# Side-chain swaps in a minibinder against a CoA-binding domain-containing protein

## The starting design and how it sits

The starting design is a helical minibinder of 81 residues that lays its second and third helices against the target, a CoA-binding domain-containing protein from Sphaerotilus hippei. Nothing here is measured: every structure and every outcome is a computed prediction.

Target sequence, which may be a single domain of the protein: MPRTVAVVGLSDRASRPSHRVATYLREAGWTVVPVHPLLQTWEGLPCWPDLDQVPVPIDVVDVFRRTEDVLPVARAAVRIGARCLWQQQGVVNTEADRLARAAGLLSVMDRCLLVDHARRLA

Starting binder sequence: SLRRFARRLRRLLRRLRSGEVSAEEAMLRFEDLVEDFIRDFRRRRRRRGRRRPTAEEERERREFVRLLDEFMEEYRAVRRA

Predicted structure:
Amino acid sequence: MPRTVAVVGLSDRASRPSHRVATYLREAGWTVVPVHPLLQTWEGLPCWPDLDQVPVPIDVVDVFRRTEDVLPVARAAVRIGARCLWQQQGVVNTEADRLARAAGLLSVMDRCLLVDHARRLA
Amino acid sequence: SLRRFARRLRRLLRRLRSGEVSAEEAMLRFEDLVEDFIRDFRRRRRRRGRRRPTAEEERERREFVRLLDEFMEEYRAVRRA
């Protein structure tokens, strides 16, 4: 089932984890919404400066930010009504996790969405 | 193929355990292997049409998942160290 994912902290460098995961999900049929304060576009898609400006509903907020920068993203994910907060590999902010869970979101830390998607292999 | 994926993954695991590659580098290479396998697996299934998976395909899926879990366990262990 295709989902809509906002990739926060998405890099324009193809070798970076955020770029690889976003590319994978796009090829798997997901709608990818790039979010970065400084990029205007990403791989031909509009890039939004923050979650509050994203004009479509978001299922998953996939976070590639330093741990200390995750909490504001989690607050925004709650504000926009996302269904899931996903903290990527190496990203572990327990306050953000608790905030998201308390607001009713699914919350994942320190996992790679590419790998988890691949496990369902369908 | 699963055999190719497993061979390449075992090679990657040896290099990760020995310290020849960092955990970060190993994860990037691992993701490449996963993408290659999934692309191939989906292509093969499409050629057969949309039918229930064969017993062989189900075994292949289970082994693929086992190998993913093996890599992730080692990756986390090395990163922790």

On binder helix 2, E31 and D32 form salt bridges with target R20, and E31 also lies against target L114. Nonpolar contacts run along the same helix: binder L28 meets target P17, F30 meets target V115, and I38 sits among target Y24, A118 and L121.

On binder helix 3, F64 covers target A118 and L121. Binder V65 and L68 rest against target R119, which pairs with binder D69. Near the end of the helix, Y75 touches target Q89 and R79 pairs with target D110.

Each mutant is made from, and compared with, the best design so far, called the template. At first this is the starting design.

## Y75->I and R79->N

Incorporating Y75->I and R79->N is predicted to leave affinity about the same. The smaller I75 only grazes target Q89, and N79 gives up the salt bridge to target D110 for a faint touch on Q89. Elsewhere, binder F37 settles against target L121. Either the lost contacts contribute little or this gain offsets them. Neither swap is kept.

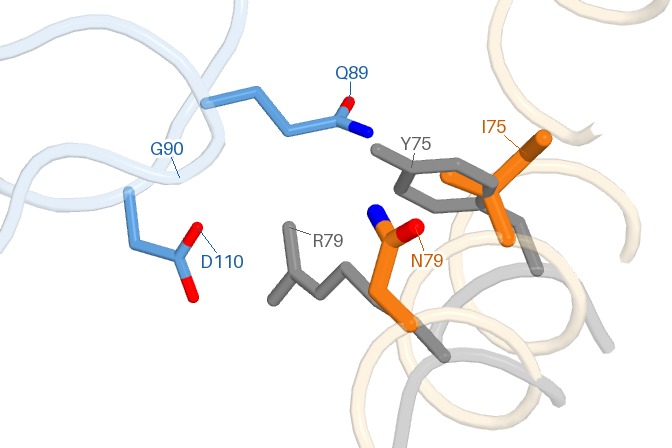
Binder swaps Y75->I and R79->N, with old side chains in gray, new ones in orange, and target Q89, G90 and D110 in blue. These views use one predicted model apiece and draw its polar contacts as dashes; the text counts only contacts that most of the models share.

## D69->L

With D69->L, the modelled association seems to deteriorate. Leucine has no charge with which to replace the salt bridge to target R119, and the mutant cannot be placed reliably on the target. Its new contacts are therefore unknown, and the lost charge pair is only a plausible cause. The template keeps D69.

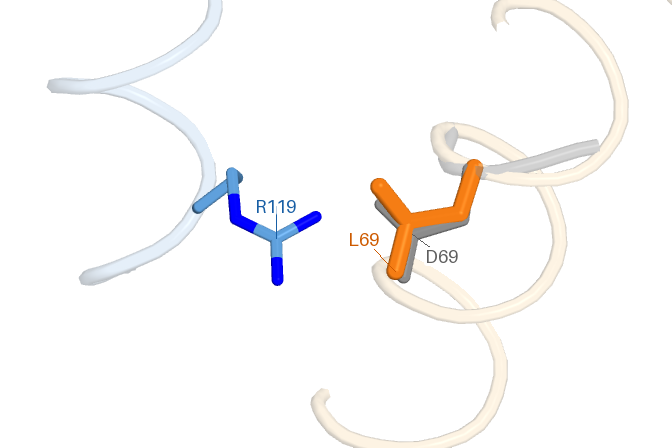
D69->L beside target R119, with the mutant laid onto the template's pose.

## F37->L

For F37->L, predicted binding falls below that of the template. Binder F37, on helix 2, only brushes target L121, yet the leucine mutant has no dependable bound position. The contacts do not explain this result, and F37 stays.

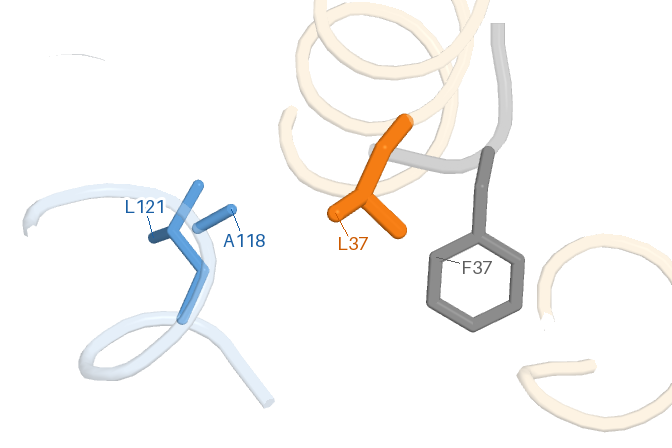
F37->L with target A118 and L121.

## D69->G and M72->F

Together, D69->G and M72->F leave the design a weaker predicted binder, with an uncertain placement. Glycine removes the salt bridge to target R119 and generally destabilizes helices. Phenylalanine puts a rigid ring where flexible methionine lies against target V115. Either swap could be responsible, and both are dropped.

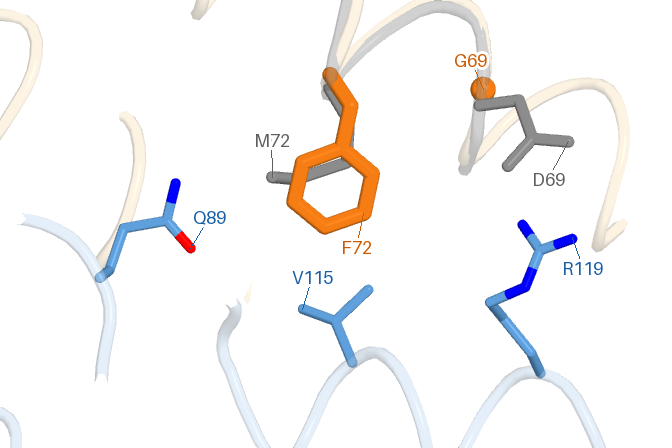
D69->G and M72->F overlaid on the template's pose, with target Q89, V115 and R119.

## D69->E

Incorporating D69->E is expected to reduce affinity. Glutamate retains the negative charge that pairs with target R119 but carries it one carbon farther out, and no clear binding mode emerges. Charge alone thus appears insufficient, and the reach of aspartate may matter as well. The swap is discarded.

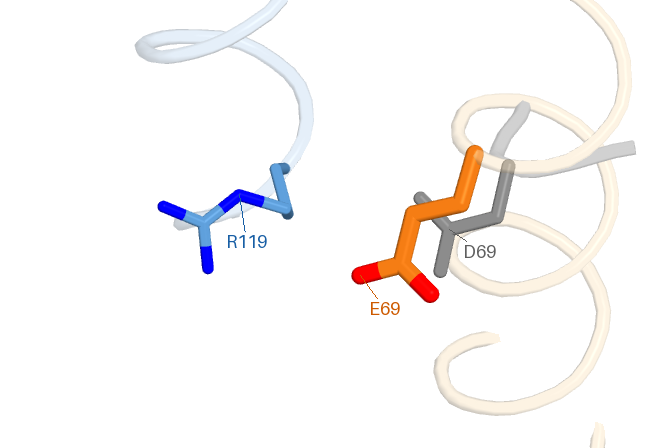
D69->E next to target R119.

## E31->R

With E31->R, the computed association appears to weaken. Binder E31 pairs with target R20 and leans on target L114. Arginine would turn that attraction to R20 into repulsion, a reasonable explanation although the mutant's pose is too uncertain to confirm it. The template is unchanged.

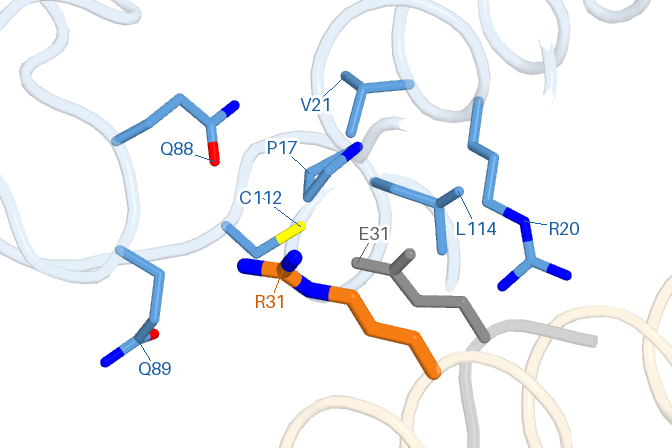
E31->R among target P17, R20, V21, Q88, Q89, C112 and L114.

## E31->K and E35->D

For E31->K with E35->D, predicted binding deteriorates relative to the template, and no trustworthy complex results. Lysine again brings a positive charge toward target R20. The second swap shortens binder E35, which only skims target R20 and Y24. Charge reversal is a natural suspect, but the two effects cannot be separated. Neither swap goes forward.

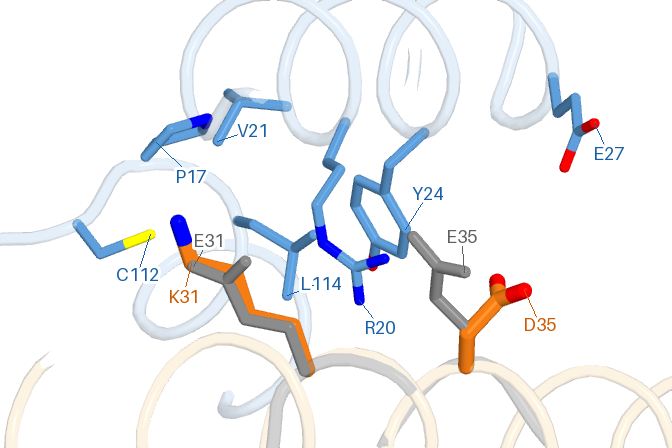
E31->K and E35->D superimposed on the template's pose, with target P17, R20, V21, Y24, E27, C112 and L114.

## I38->E

I38->E makes for a weaker binder in the prediction, without a settled pose. Isoleucine occupies a hydrophobic patch formed by target Y24, A118 and L121. A carboxylate there would probably have to shed water with little in return. I38 is retained.

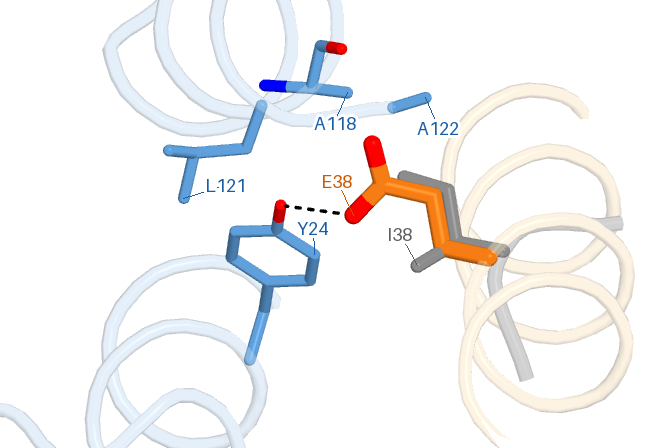
I38->E facing target Y24, A118, L121 and A122.

## I38->F

Introducing I38->F is predicted to lower affinity. Phenylalanine is suitably nonpolar for target Y24, A118 and L121, but the mutant finds no reliable fit. Taken with the glutamate result, this suggests that the patch selects for size and shape as well as hydrophobicity. The template keeps isoleucine.

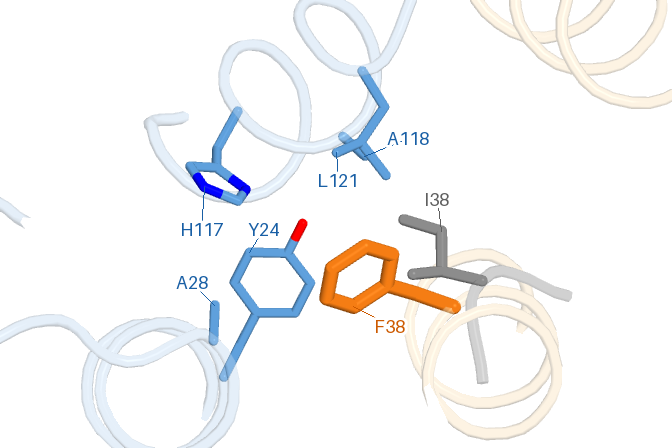
I38->F with target Y24, A28, H117, A118 and L121.

## D69->Q

With D69->Q, the predicted association seems to suffer, and the bound arrangement is unresolved. Glutamine can make hydrogen bonds, but it is neutral and longer than aspartate. Leucine, glycine, glutamate and glutamine each lack the charge or the geometry of D69, so the pairing with target R119 may need both. D69 remains.

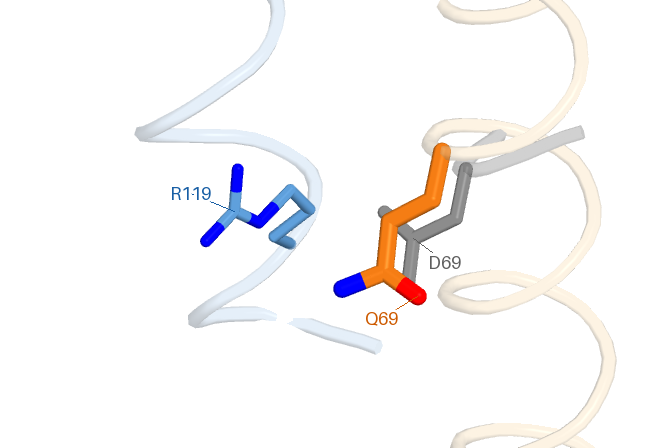
D69->Q alongside target R119.

## F30->K

For F30->K, computed binding is poorer than the template's. The ring of binder F30 lies on target V115, whereas the lysine mutant cannot be positioned with confidence. A flexible, charged chain is probably a poor cover for valine's methyl groups. The swap is not kept.

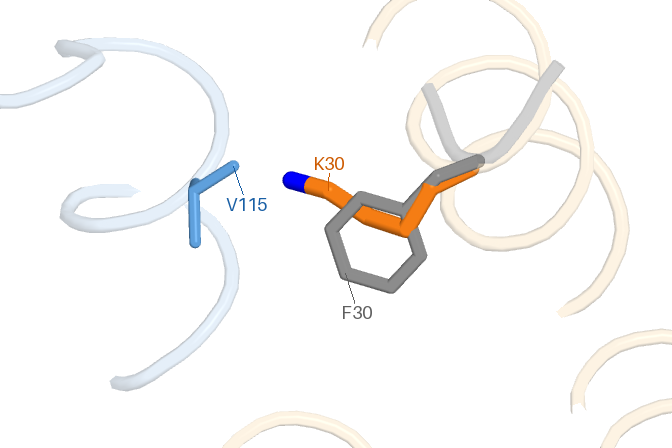
F30->K near target V115, with the mutant placed in the template's pose.

## E31->N and R79->E

E31->N and R79->E leave a binder that is expected to be weaker, and its contacts cannot be assigned. Asparagine forfeits the salt bridge to target R20 while remaining polar beside target L114. Glutamate at binder position 79 would face the like charge of target D110. Either could hurt, and both are set aside.

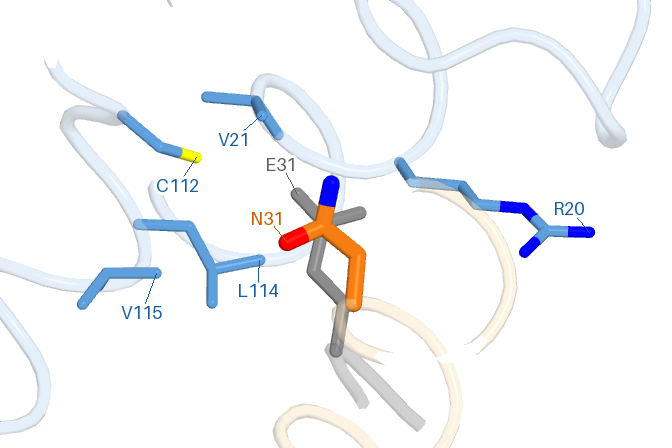
The E31->N swap with target R20, V21, C112, L114 and V115.

## E31->I

Incorporating E31->I is predicted to boost affinity greatly. Isoleucine rests against target R20, and binder E35, one helical turn along, takes over the salt bridge. Binder L68 gains contact with target V115 as M72 loses it. Binder R76 gains a hydrogen bond to the backbone of target D110, while the backbone of binder L28 loses its bond to R20.

Arginine has a hydrocarbon stem as well as a charged tip, so it can accept nonpolar neighbors. A likely reading is that position 31 prefers a hydrophobic residue, and that glutamate is tolerated there because its charge complements R20. This mutant becomes the template.

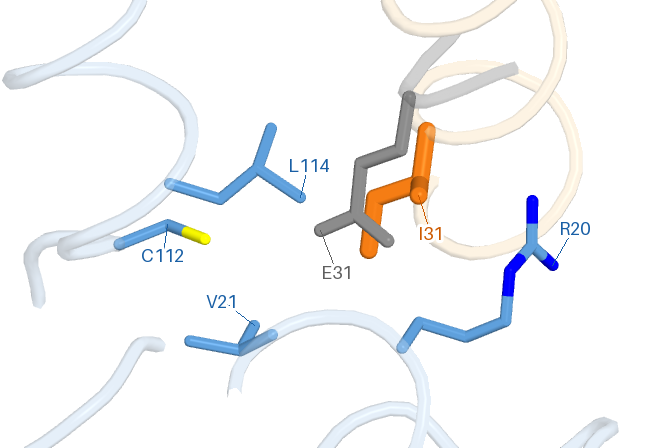
E31->I with target R20, V21, C112 and L114.

## F41->W

With F41->W, the modelled association seems to hold. In the current template, binder F41 has only slight contact with target L121, and the larger tryptophan lies against it more fully. Added contact need not bring a predicted gain. The template keeps F41.

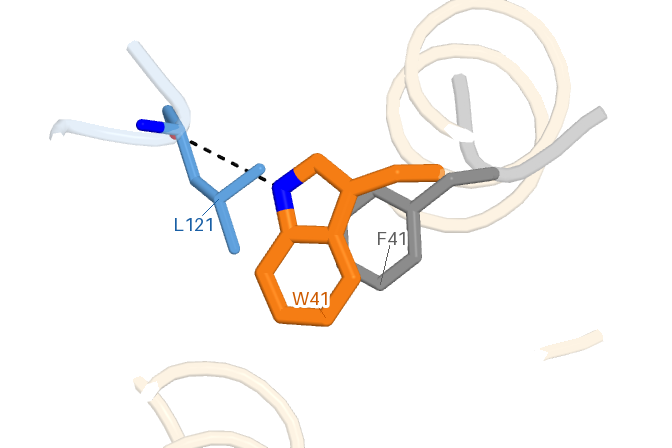
F41->W beside target L121.

## E35->Y and F64->M

For E35->Y with F64->M, predicted binding drops far below the template's. Tyrosine spreads over target R20, T23, Y24, E27 and L114 and hydrogen-bonds to E27, but the salt bridge from position 35 to R20 is gone. Where binder F64 sits on target A118, methionine hardly reaches A118 and A122.

Elsewhere, binder I31 and I38 gain contact with target C112 and Y24, respectively. On helix 3, however, L68 leaves target V115 and R76 loses its bond to the target D110 backbone. The lost salt bridge, a looser helix 3, or both may outweigh the gains. The pair is rejected.

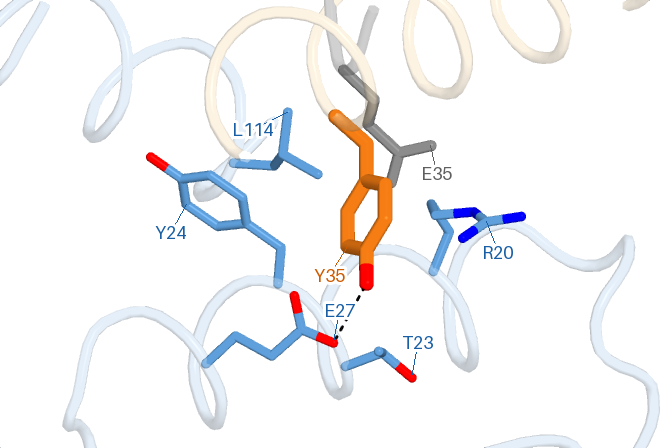
The E35->Y swap with target R20, T23, Y24, E27 and L114.

## I31->M

I31->M leaves the design a much stronger predicted binder. Methionine lies against target R20 just as isoleucine does, and binder I38 now engages target Y24. So modest a change in contacts does not fully explain so large a gain. Methionine is unbranched, flexible and comfortable in a helix, which may let helix 2 seat better. The M31 mutant is the new template.

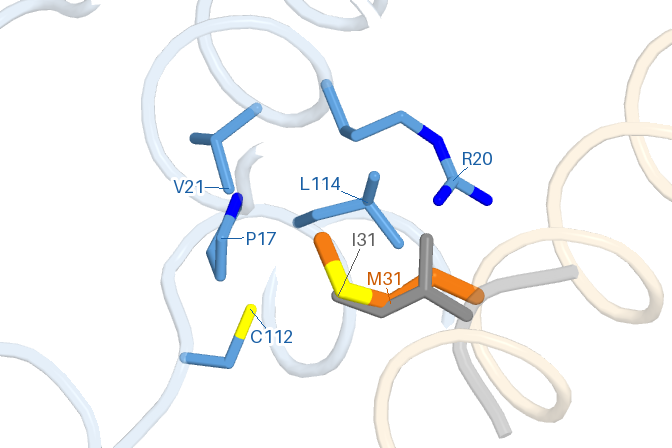
I31->M among target P17, R20, V21, C112 and L114.

## L28->N

Introducing L28->N is expected to reduce affinity. In this template, binder L28 touches target P17, and its backbone again hydrogen-bonds to target R20. Asparagine preserves the backbone bond but loses the proline contact, which suggests that nonpolar cover for the proline ring matters. L28 stays.

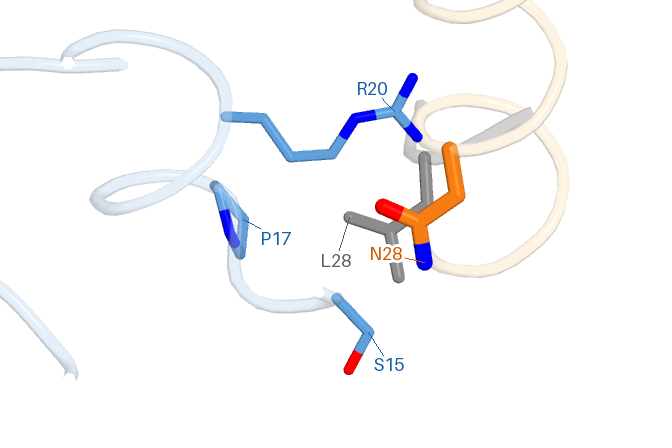
L28->N with target S15, P17 and R20.

## V34->I and E35->I

With V34->I and E35->I, the computed association seems to improve. Binder I34, one carbon larger than valine, keeps its contact with target L114 and also reaches V115. Binder I35 stays against L114 but gives up the salt bridge to target R20. Binder L28 now rests on R20 and M31 on L114, while binder R76 loses its hydrogen bond to the target D110 backbone.

A more continuous hydrophobic face probably repays the lost polar contacts, especially as binder D32 still pairs with R20. Neither swap can be credited alone, and both are carried forward.

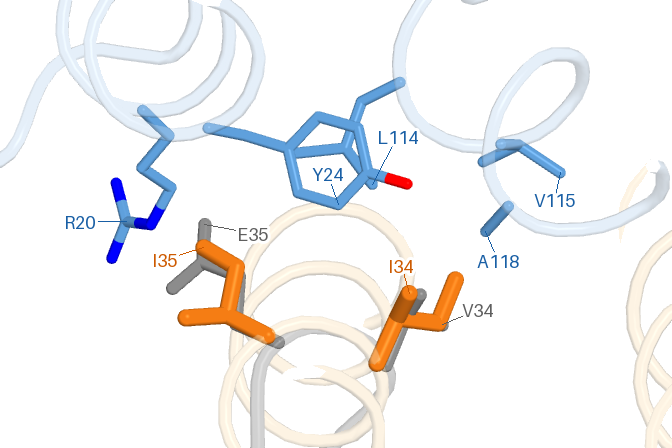
V34->I and E35->I with target R20, Y24, L114, V115 and A118.

## The final design

The best design carries E31->M, V34->I and E35->I, all on helix 2. It is predicted to bind far better than the start, and its interface is modelled with confidence.

Final binder sequence: SLRRFARRLRRLLRRLRSGEVSAEEAMLRFMDLIIDFIRDFRRRRRRRGRRRPTAEEERERREFVRLLDEFMEEYRAVRRA

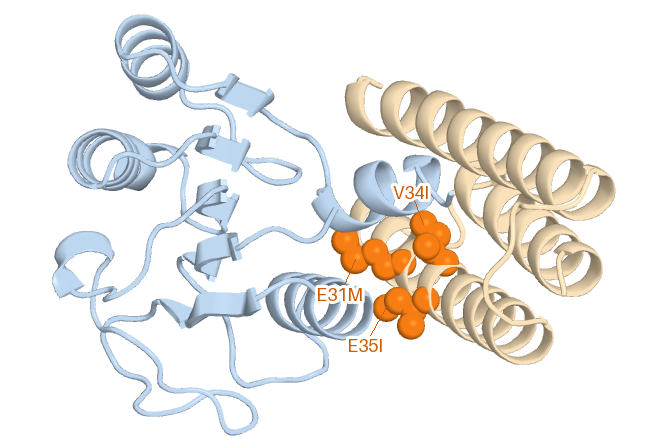
The whole final complex, with the target in pale blue, the binder in pale orange, and side chains that differ from the start as orange spheres.

## What this target wants from a binder

The predictions favor a hydrophobic face on helix 2. At binder position 31, beside target P17, R20 and L114, methionine does best of the residues tried, followed by isoleucine. Isoleucines at 34 and 35 are favored as a pair, over target L114 and V115. Around them, the models prefer binder L28 on target P17, F30 on target V115, and I38 among target Y24, A118 and L121.

Charge pairs flank this face in the final model: binder D32 with target R20, R39 with target E27, and D69 with target R119. Of these, only position 69 is varied, and aspartate is preferred even to glutamate. Binder positions 41, 75 and 79 appear more forgiving, although an acid at 79 occurs in a less favored pair.

The predictions argue against positive charge at binder position 31, polar or charged replacements at 28, 30 and 38, a phenyl ring at 38, leucine at 37, and Y35 combined with M64. They favor nonpolar side chains that fit the surface around target L114, with an acid kept within reach of each of target R20 and R119.